The target is an actinomycete peptidase S24/S26A/S26B/S26C domain-containing protein, possibly a single domain of it: MSLPFGIAVVRGTSMEPTYVEGDRLVVRYTQRVRQGRPHVVHLPDGPDGPRPVAVKRITRRDGGGWWLSSDNPDGTDSRQFGPVGPQAVLGVVLFRLPRHGRISHP

The starting binder is a nanobody, numbered sequentially along its chain: DVQLVESGGGLVQPGGSLRLSCAASESISSDDPMAWYRQGPGEQRELVAVIISEDFTIYADSVKGRFTISRDNAKNMVYLLMSNLRPEDTAVYYCNRADRGPWGQGTQVTVSS

In silico complex, binder last:
């Protein structure tokens, strides 16, 4: 049996104050969207950059796609690049692990 | 809304054991994480253990090797087996759907000689 769960590590500041750099998030890998929750998504390529994988909140359906929101108002999200297609959704964040102390996972 | 009821707390001597139970009012998906938290006197609520599946559990370092989380989906139950208890484990213990309210009343565990 494959396990559809994993740990994502937050990079950057786009989800502040909800998440900060280095936060560890438990993720279920699925294309099924839970509106209002943070998700792991492929962002569109920027003018100068490769396709990043990022954490963004999915706030609403927009046509055949999904609107992404950074919790940090200064973050890049669908305000700049428009909605993303369903294939961009990699998983849903289930919860954040504690910021201090060591924890084990399988 | 799912209601969660904690039980099994009590007074126990250091080194003792207790098994906490969490009864859910309705079925919770076997893929949804369930967790135990605790809150000591004057402290913030802290994560103790998470179970996502039989093969995917996470423990705070302070309890690793002493506590075991498990679930029985047929009975809508989540358990926390606590062994080798220490005074620092004294707290009200809560179960929850990975920090998603509502919270129950909890069950008091007191470790004292």
């Amino acid at each position: 049996m494959s396990l559809p769960f994993g740990i994502a590590v937050v990079r950057g500041t786009s989800m502040e104050p909800t998440y900060v750099e280095g936060d560890r998030l438990v993720v279920r890998y699925t294309q099924r969207v839970r509106q209002g929750r943070p998700h792991v998504v492929h962002l569109p390529d920027g003018p100068d950059g490769p396709r990043p994988v990022a954490v963004k909140r999915i706030t609403r359906r927009d046509g055949g796609g999904w609107w992404l929101s950074s919790d940090n108002p200064d973050g890049t999200d669908s305000r700049q690049f428009g909605p993303v297609g369903p294939q961009a959704v990699l998983g849903v964040v289930l919860f954040r692990l504690p910021r201090h102390g060591r924890i084990s996972h399988p | 809304d799912v209601q969660l009821v904690e039980s099994g707390g009590g007074l126990v001597q250091p080194g003792g054991s207790l098994r906490l139970s969490c009864a859910a009012s309705e079925s919770i998906s076997s893929d949804d994480p369930m967790a135990w938290y605790r809150q000591g006197p004057g402290e913030q609520r802290e994560l103790v253990a998470v179970i996502i599946s039989e093969d995917f559990t996470i423990y705070a370092d302070s309890v690793k090797g002493r506590f075991t989380i498990s679930r029985d989906n047929a009975k809508n139950m989540v358990y926390l087996l606590m062994s080798n208890l220490r005074p620092e484990d004294t707290a009200v213990y809560y179960c929850n759907r990975a920090d998603r309210g509502p919270w129950g009343q909890g069950t008091q565990v007191t470790v004292s000689s």

All structures and binding effects described here were computed, and none was measured.

## Round 1: T57->L, I58->G

The first round changed two neighbours in the binder's CDR2. The starting design, which served as the parent, could not be placed reliably on the target, so neither T57 nor I58 had known contacts.

The changes left a weaker predicted binder, also without a reliable placement. Glycine removes a side chain and loosens the backbone, but no contacts were available to explain the result.

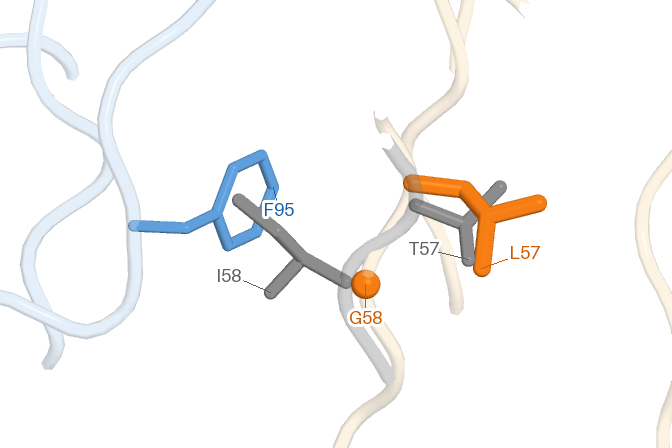
I58->G and T57->L near target F95, with the old binder laid onto the new pose (old side chains gray, new ones orange, target residues blue). Dashes in these pictures mark polar contacts in a single prediction; a bond that most other predictions lack is treated as absent in the text.

## Round 2: D32->K, P33->Y, F56->M

In CDR1, D32->K reversed a charge and P33->Y replaced a rigid ring with a large aromatic group. In CDR2, F56->M introduced a flexible side chain. The old residues had no assignable partners.

Predicted binding deteriorated versus the parent. The binding mode remained unresolved, and no single change could be blamed.

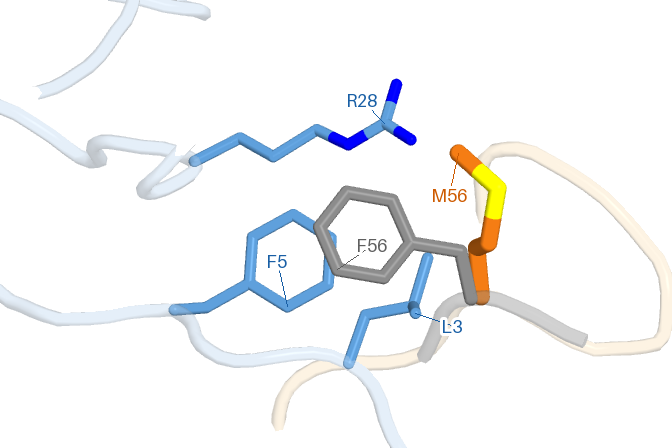
F56->M with target L3, F5 and R28, the old binder laid onto the new pose.

## Round 3: D31->L, I58->H, A98->Q

This round touched every CDR, removing a charge at binder position 31 and adding polar groups at 58 and 98. What the old residues contacted was unknown.

The computed verdict was detrimental. The variant found no dependable position on the target, leaving the cause open.

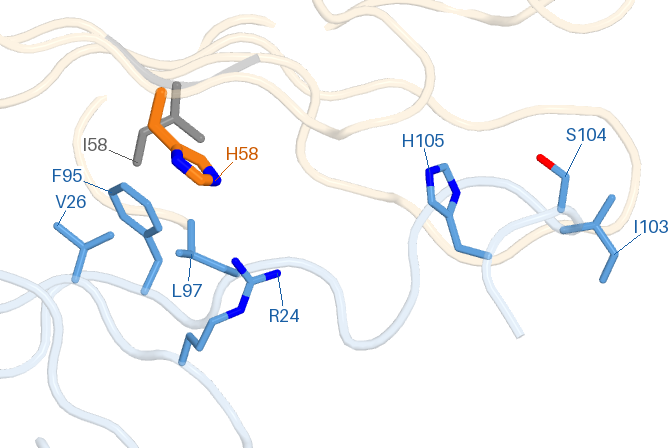
I58->H with target V26, F95, L97 and I103.

## Round 4: I58->G, R100->K

I58->G returned, now with R100->K, which kept a positive charge in CDR3. Neither original residue had a defined partner.

The modelled association seemed to deteriorate, and the placement stayed uncertain. Every replacement of binder I58 so far had accompanied a loss, though always alongside other changes.

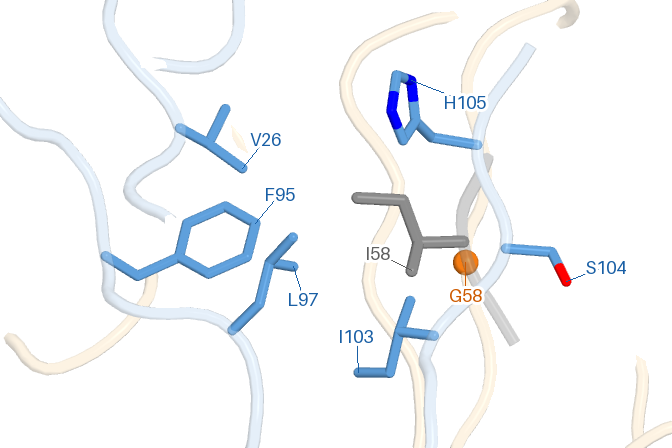
I58->G with target V26, F95, L97 and I103.

## Round 5: D31->E, I52->V

Both changes were conservative. D31->E lengthened an acidic CDR1 side chain by one methylene, and I52->V shortened a branched CDR2 side chain by one carbon. The parent offered no trustworthy contacts for either.

Once they were introduced, predicted binding was far tighter, and the variant became the parent. A defined complex appeared. Binder E31 lay against target R28, made a backbone hydrogen bond with it and formed a salt bridge with target R32. Binder V52 rested on F5, in a target strand. The longer acid may have reached the arginines more easily, and valine may have fitted better against the aromatic ring, but their contributions could not be separated.

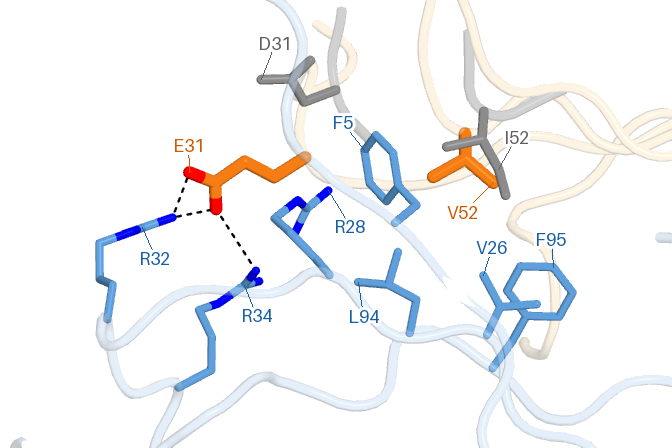
D31->E and I52->V with target F5, R28, R32 and F95.

## Round 6: S30->Q, V52->Y

Binder S30, in CDR1, only grazed target R28, while V52 sat against target F5. Both were enlarged, to glutamine and tyrosine respectively.

This left a much weaker predicted binder, with no reliable placement. Tyrosine may have been too large for the space beside target F5, although glutamine could also have contributed.

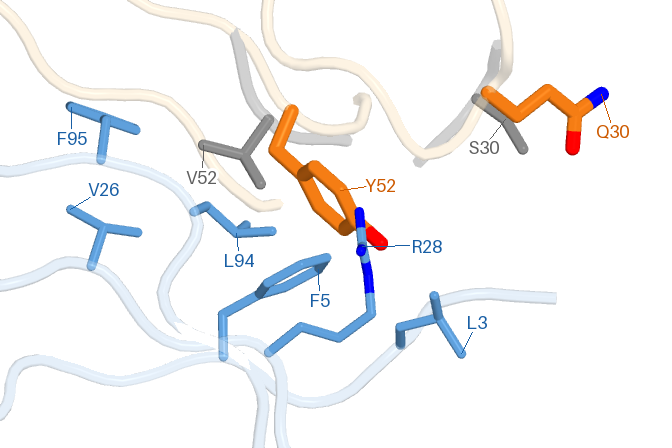
V52->Y and S30->Q with target F5, R28 and F95, the variant laid onto the earlier design's pose.

## Round 7: V50->Y, S53->F, I58->L

All three positions lay in CDR2. Binder V50 touched target F95, S53 touched target F5, and I58 nestled against the target's loop residues L97, I103 and P106. The first two became aromatic, and the third became its isomer leucine.

Computed binding fell far below the parent's, and the defined complex was lost. Added rings plausibly crowded surfaces where small side chains already reached the target.

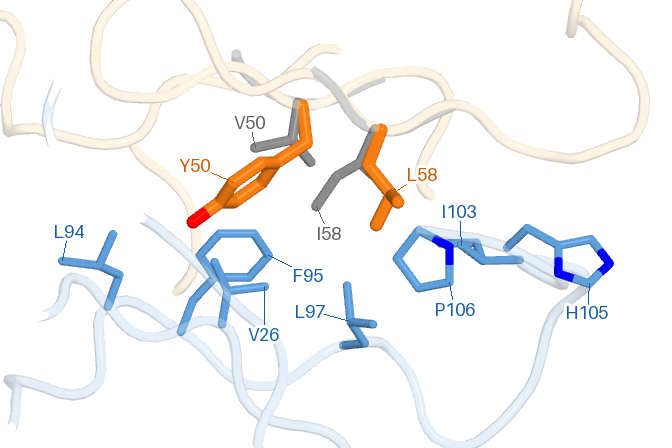
I58->L and V50->Y with target F95, L97, I103 and P106, the variant laid onto the earlier design's pose.

## Round 8: D32->N, V52->P

Binder D32 formed a salt bridge with target R34, and V52 contacted target F5. D32->N removed the charge, while V52->P constrained the CDR2 backbone.

The predicted verdict was strongly detrimental, and the binder's position became uncertain. Proline lacks a backbone NH and may have distorted CDR2. Neutralising the acid was another possible cost.

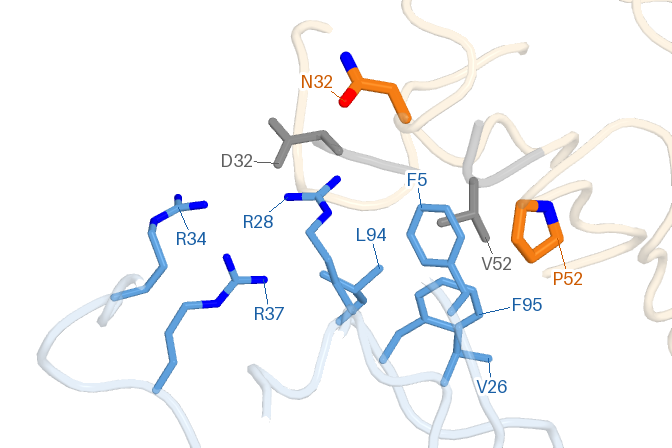
V52->P and D32->N with target F5, R34 and F95.

## Round 9: I58->W, A98->G

Binder I58 lay against target L97, I103 and P106, and A98 in CDR3 touched target F95. One grew to tryptophan and the other shrank to glycine.

The association seemed to deteriorate in the model, and the binder adopted a different pose. W58 spread across target L97, P98, G101, R102 and I103, while G98 only brushed target L94 and F95. The indole's wider reach may not have compensated for the shift or for the methyl group lost beside F95.

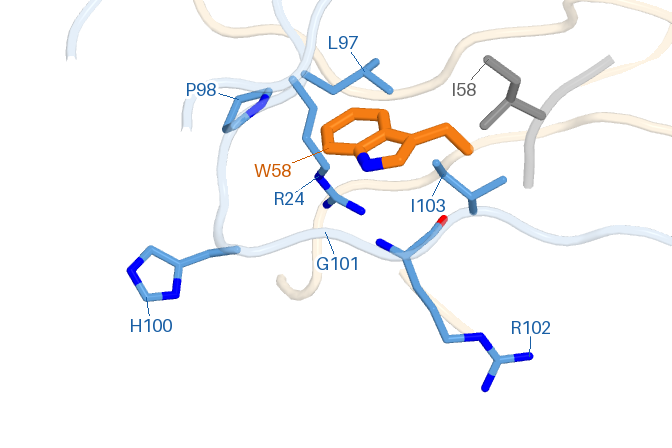
I58->W with target L97, P98, G101, R102 and I103.

## Round 10: D99->P, R100->H

In CDR3, binder D99 leaned on target F95, and R100 sat close to the like charge of target R37. D99->P stiffened the loop, and R100->H largely removed the positive charge.

With these introduced, predicted binding was far looser and no dependable complex remained. Relieving repulsion would ordinarily help, so a proline-induced distortion of CDR3 was a reasonable, if unproven, explanation.

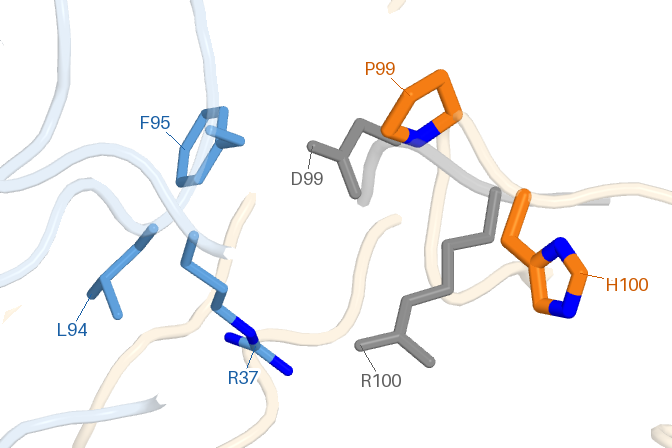
D99->P and R100->H with target R37, L94 and F95, the variant laid onto the earlier design's pose.

## Round 11: V52->I, F56->M, D99->I

Binder V52 and F56 both contacted target F5, and D99 contacted target F95. The round restored the original isoleucine at 52, removed the ring at 56 and made 99 hydrophobic.

The changes left a far weaker predicted binder that could not be placed with confidence. Hydrophobicity alone evidently did not suffice, perhaps because shape mattered around these phenylalanines. The result fitted a preference for V52 without isolating it.

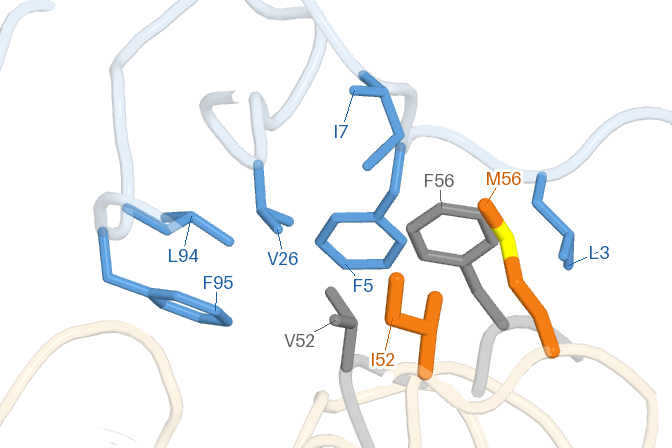
V52->I and F56->M with target F5, V26, L94 and F95.

## Round 12: P33->R, Y59->H

Binder P33, in CDR1, rested on the target's strand residues L94 and F95. Y59, in CDR2, made only a glancing contact with target I103. They became arginine and histidine respectively.

Predicted binding deteriorated sharply versus the parent, and the binding mode was no longer defined. A long, charged arginine probably suited that nonpolar patch poorly, especially with target arginines in the vicinity.

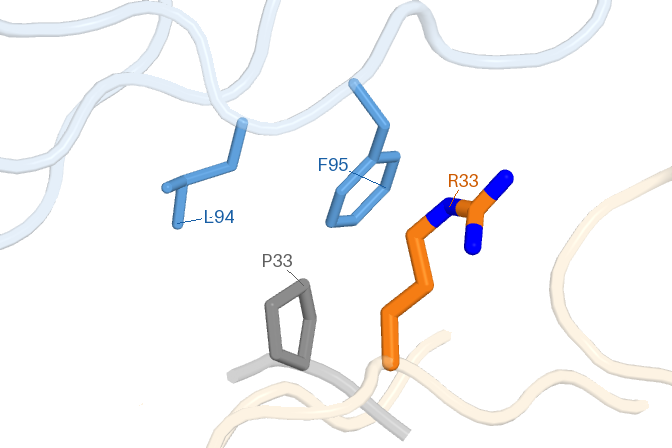
P33->R with target L94 and F95.

## Round 13: E31->D, D55->N, A98->P

Binder E31 engaged target R28 and R32, D55 in CDR2 had no consistent partner, and A98 touched target F95. The changes shortened the first, neutralised the second and rigidified the third.

The computed verdict was beneficial, and this variant became the parent. D31 kept the backbone hydrogen bond to target R28 but lost the other contact with it and the bridge to target R32. N55 remained unengaged, and binder P98 lay against target F95. Elsewhere, framework L47 gained contact with target I103, and binder D32 lost its bridge to target R34.

Proline may have steadied CDR3 while offering F95 a nonpolar ring, though it was not tested alone. Those salt bridges appeared dispensable.

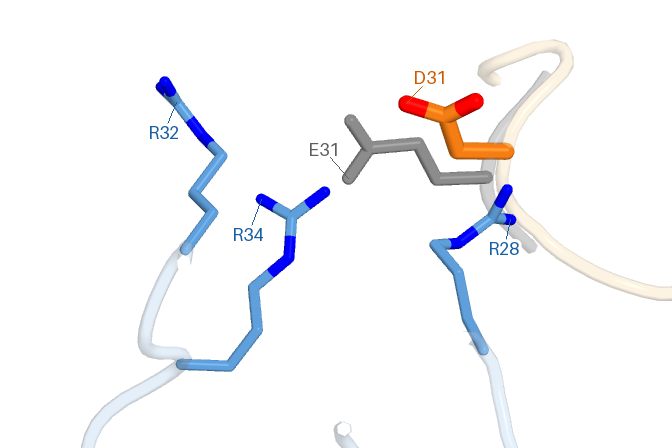
E31->D with target R28, R32 and R34.

## Round 14: D32->E, P33->V, V50->M

Binder D32 now had no steady partner, P33 contacted target L94 and F95, and V50 contacted F95. Each replacement kept the residue's acidic or nonpolar character.

The modelled association seemed to deteriorate greatly, and the placement became unreliable. Valine lacks proline's backbone constraint, and methionine is longer than valine, so either could have spoiled a close fit around target F95.

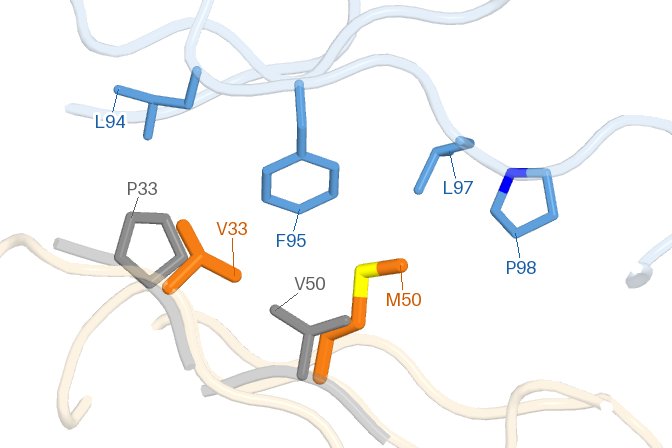
P33->V and V50->M with target L94, F95, L97 and P98.

## Round 15: D31->E, T57->K

Binder D31 made a backbone hydrogen bond to target R28, and T57 had no lasting target contact. D31->E restored the longer acid, and T57->K added a positive charge to CDR2.

When these were introduced, predicted binding was tighter, and both were carried into the new parent. E31 kept the same hydrogen bond without recovering a salt bridge, and K57 found no steady partner. The contacts did not explain the gain.

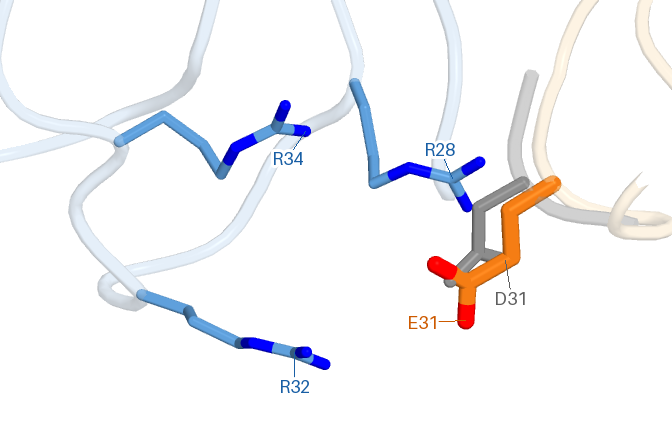
D31->E with target R28, R32 and R34.

## Round 16: V52->L, S53->D

Binder V52 now touched both F5 and F95 of the target, and S53 touched F5. The changes enlarged the first and charged the second.

They left a much weaker predicted binder. L52 additionally reached target L94, and D53 stayed against F5. Binder D32 regained its bridge to target R34, but R100 came near the like charge of target R37. Binder I58 lost target I103 and P106, and framework D61 lost I103.

Extra bulk, or a carboxylate against an aromatic ring, may have levered the binder away from the target's C-terminal loop.

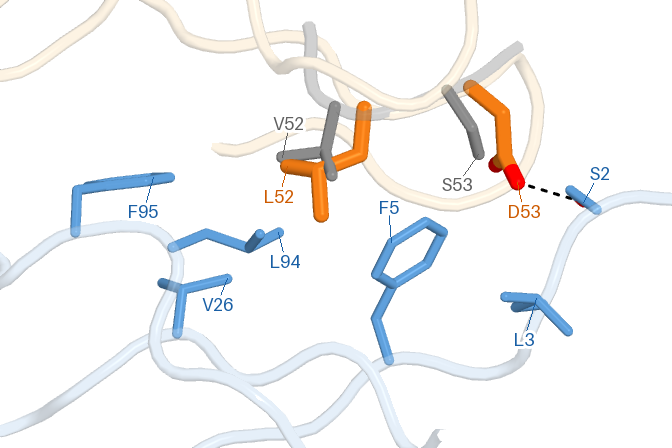
V52->L and S53->D with target F5, V26, L94 and F95.

## Round 17: V52->A, P98->L

Binder V52 contacted target F5 and F95, and binder P98 contacted target F95. Here position 52 shrank, while 98 became larger and more flexible.

Computed binding deteriorated greatly versus the parent, leaving no credible placement. Alanine may have underfilled the space by the aromatic rings, and leucine may have crowded F95 or loosened CDR3.

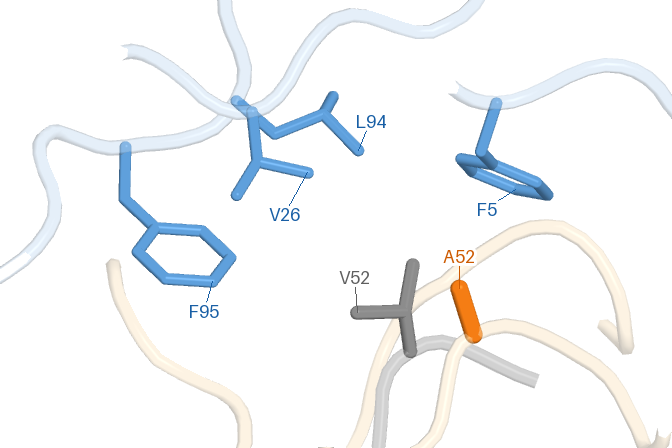
V52->A with target F5, V26, L94 and F95.

## Round 18: E31->D, D99->N

Binder E31 made its backbone hydrogen bond to target R28. D99 touched target F95 and hydrogen-bonded to the backbone of target R96. One acid was shortened and the other became an amide.

The predicted verdict was detrimental. D31 touched R28 without the hydrogen bond, and N99 kept its bond to R96 but lost F95. Binder F56 gained target V26 and P106, and I58 gained F95. However, L47 and I58 lost target I103, and I58 also lost P106.

Since D31 had been part of an improvement in round 13, D99->N was a plausible suspect, perhaps acting through a shift that weakened the hold on the target's loop.

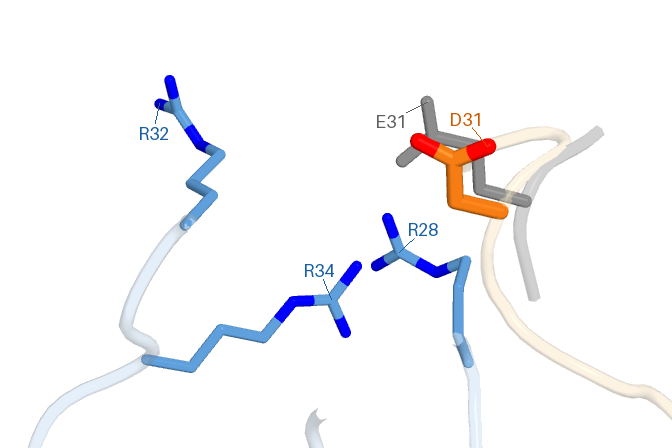
E31->D with target R28, R32 and R34.

## What this target wants from a binder

The best design came from round 15 and carried D31->E, I52->V, D55->N, T57->K and A98->P. Its predicted binding was far better than the starting design's, with moderate confidence in the interface.

Its sequence was: DVQLVESGGGLVQPGGSLRLSCAASESISSEDPMAWYRQGPGEQRELVAVIVSENFKIYADSVKGRFTISRDNAKNMVYLLMSNLRPEDTAVYYCNRPDRGPWGQGTQVTVSS

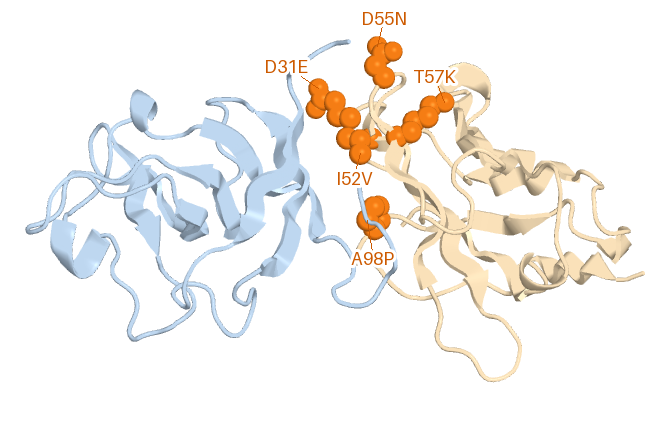
The whole final complex, with the target pale blue, the binder pale orange and side chains that differ from the start shown as orange spheres.

The predictions favored compact side chains against the target's hydrophobic strands. Binder P33, V50, V52, P98 and D99 surrounded target F95, with P33 also touching L94, while binder V52, S53 and F56 covered target F5. Valine appeared best suited to position 52, since every variant replacing it did far worse, although none changed that position alone.

They also favored a hold on the target's C-terminal loop. Branched, nonpolar I58 of the binder met target L97, I103 and P106, and framework L47 met target P98 and I103. Framework D61 lay along target R102 to S104, hydrogen-bonding to the backbone of R102 and to S104, and framework K64 bonded to the backbone of target H105. These framework residues were never varied. Acids were favored at binder positions 31 and 99, which made hydrogen bonds with target R28 and R96, whereas salt bridges did not track the predicted gains.

The predictions argued against added bulk at binder positions 50, 52 and 53, new charges against the target's hydrophobic patch, replacing P33 or I58, and proline at 52 or 99. Because every round combined changes, these preferences remained inferences.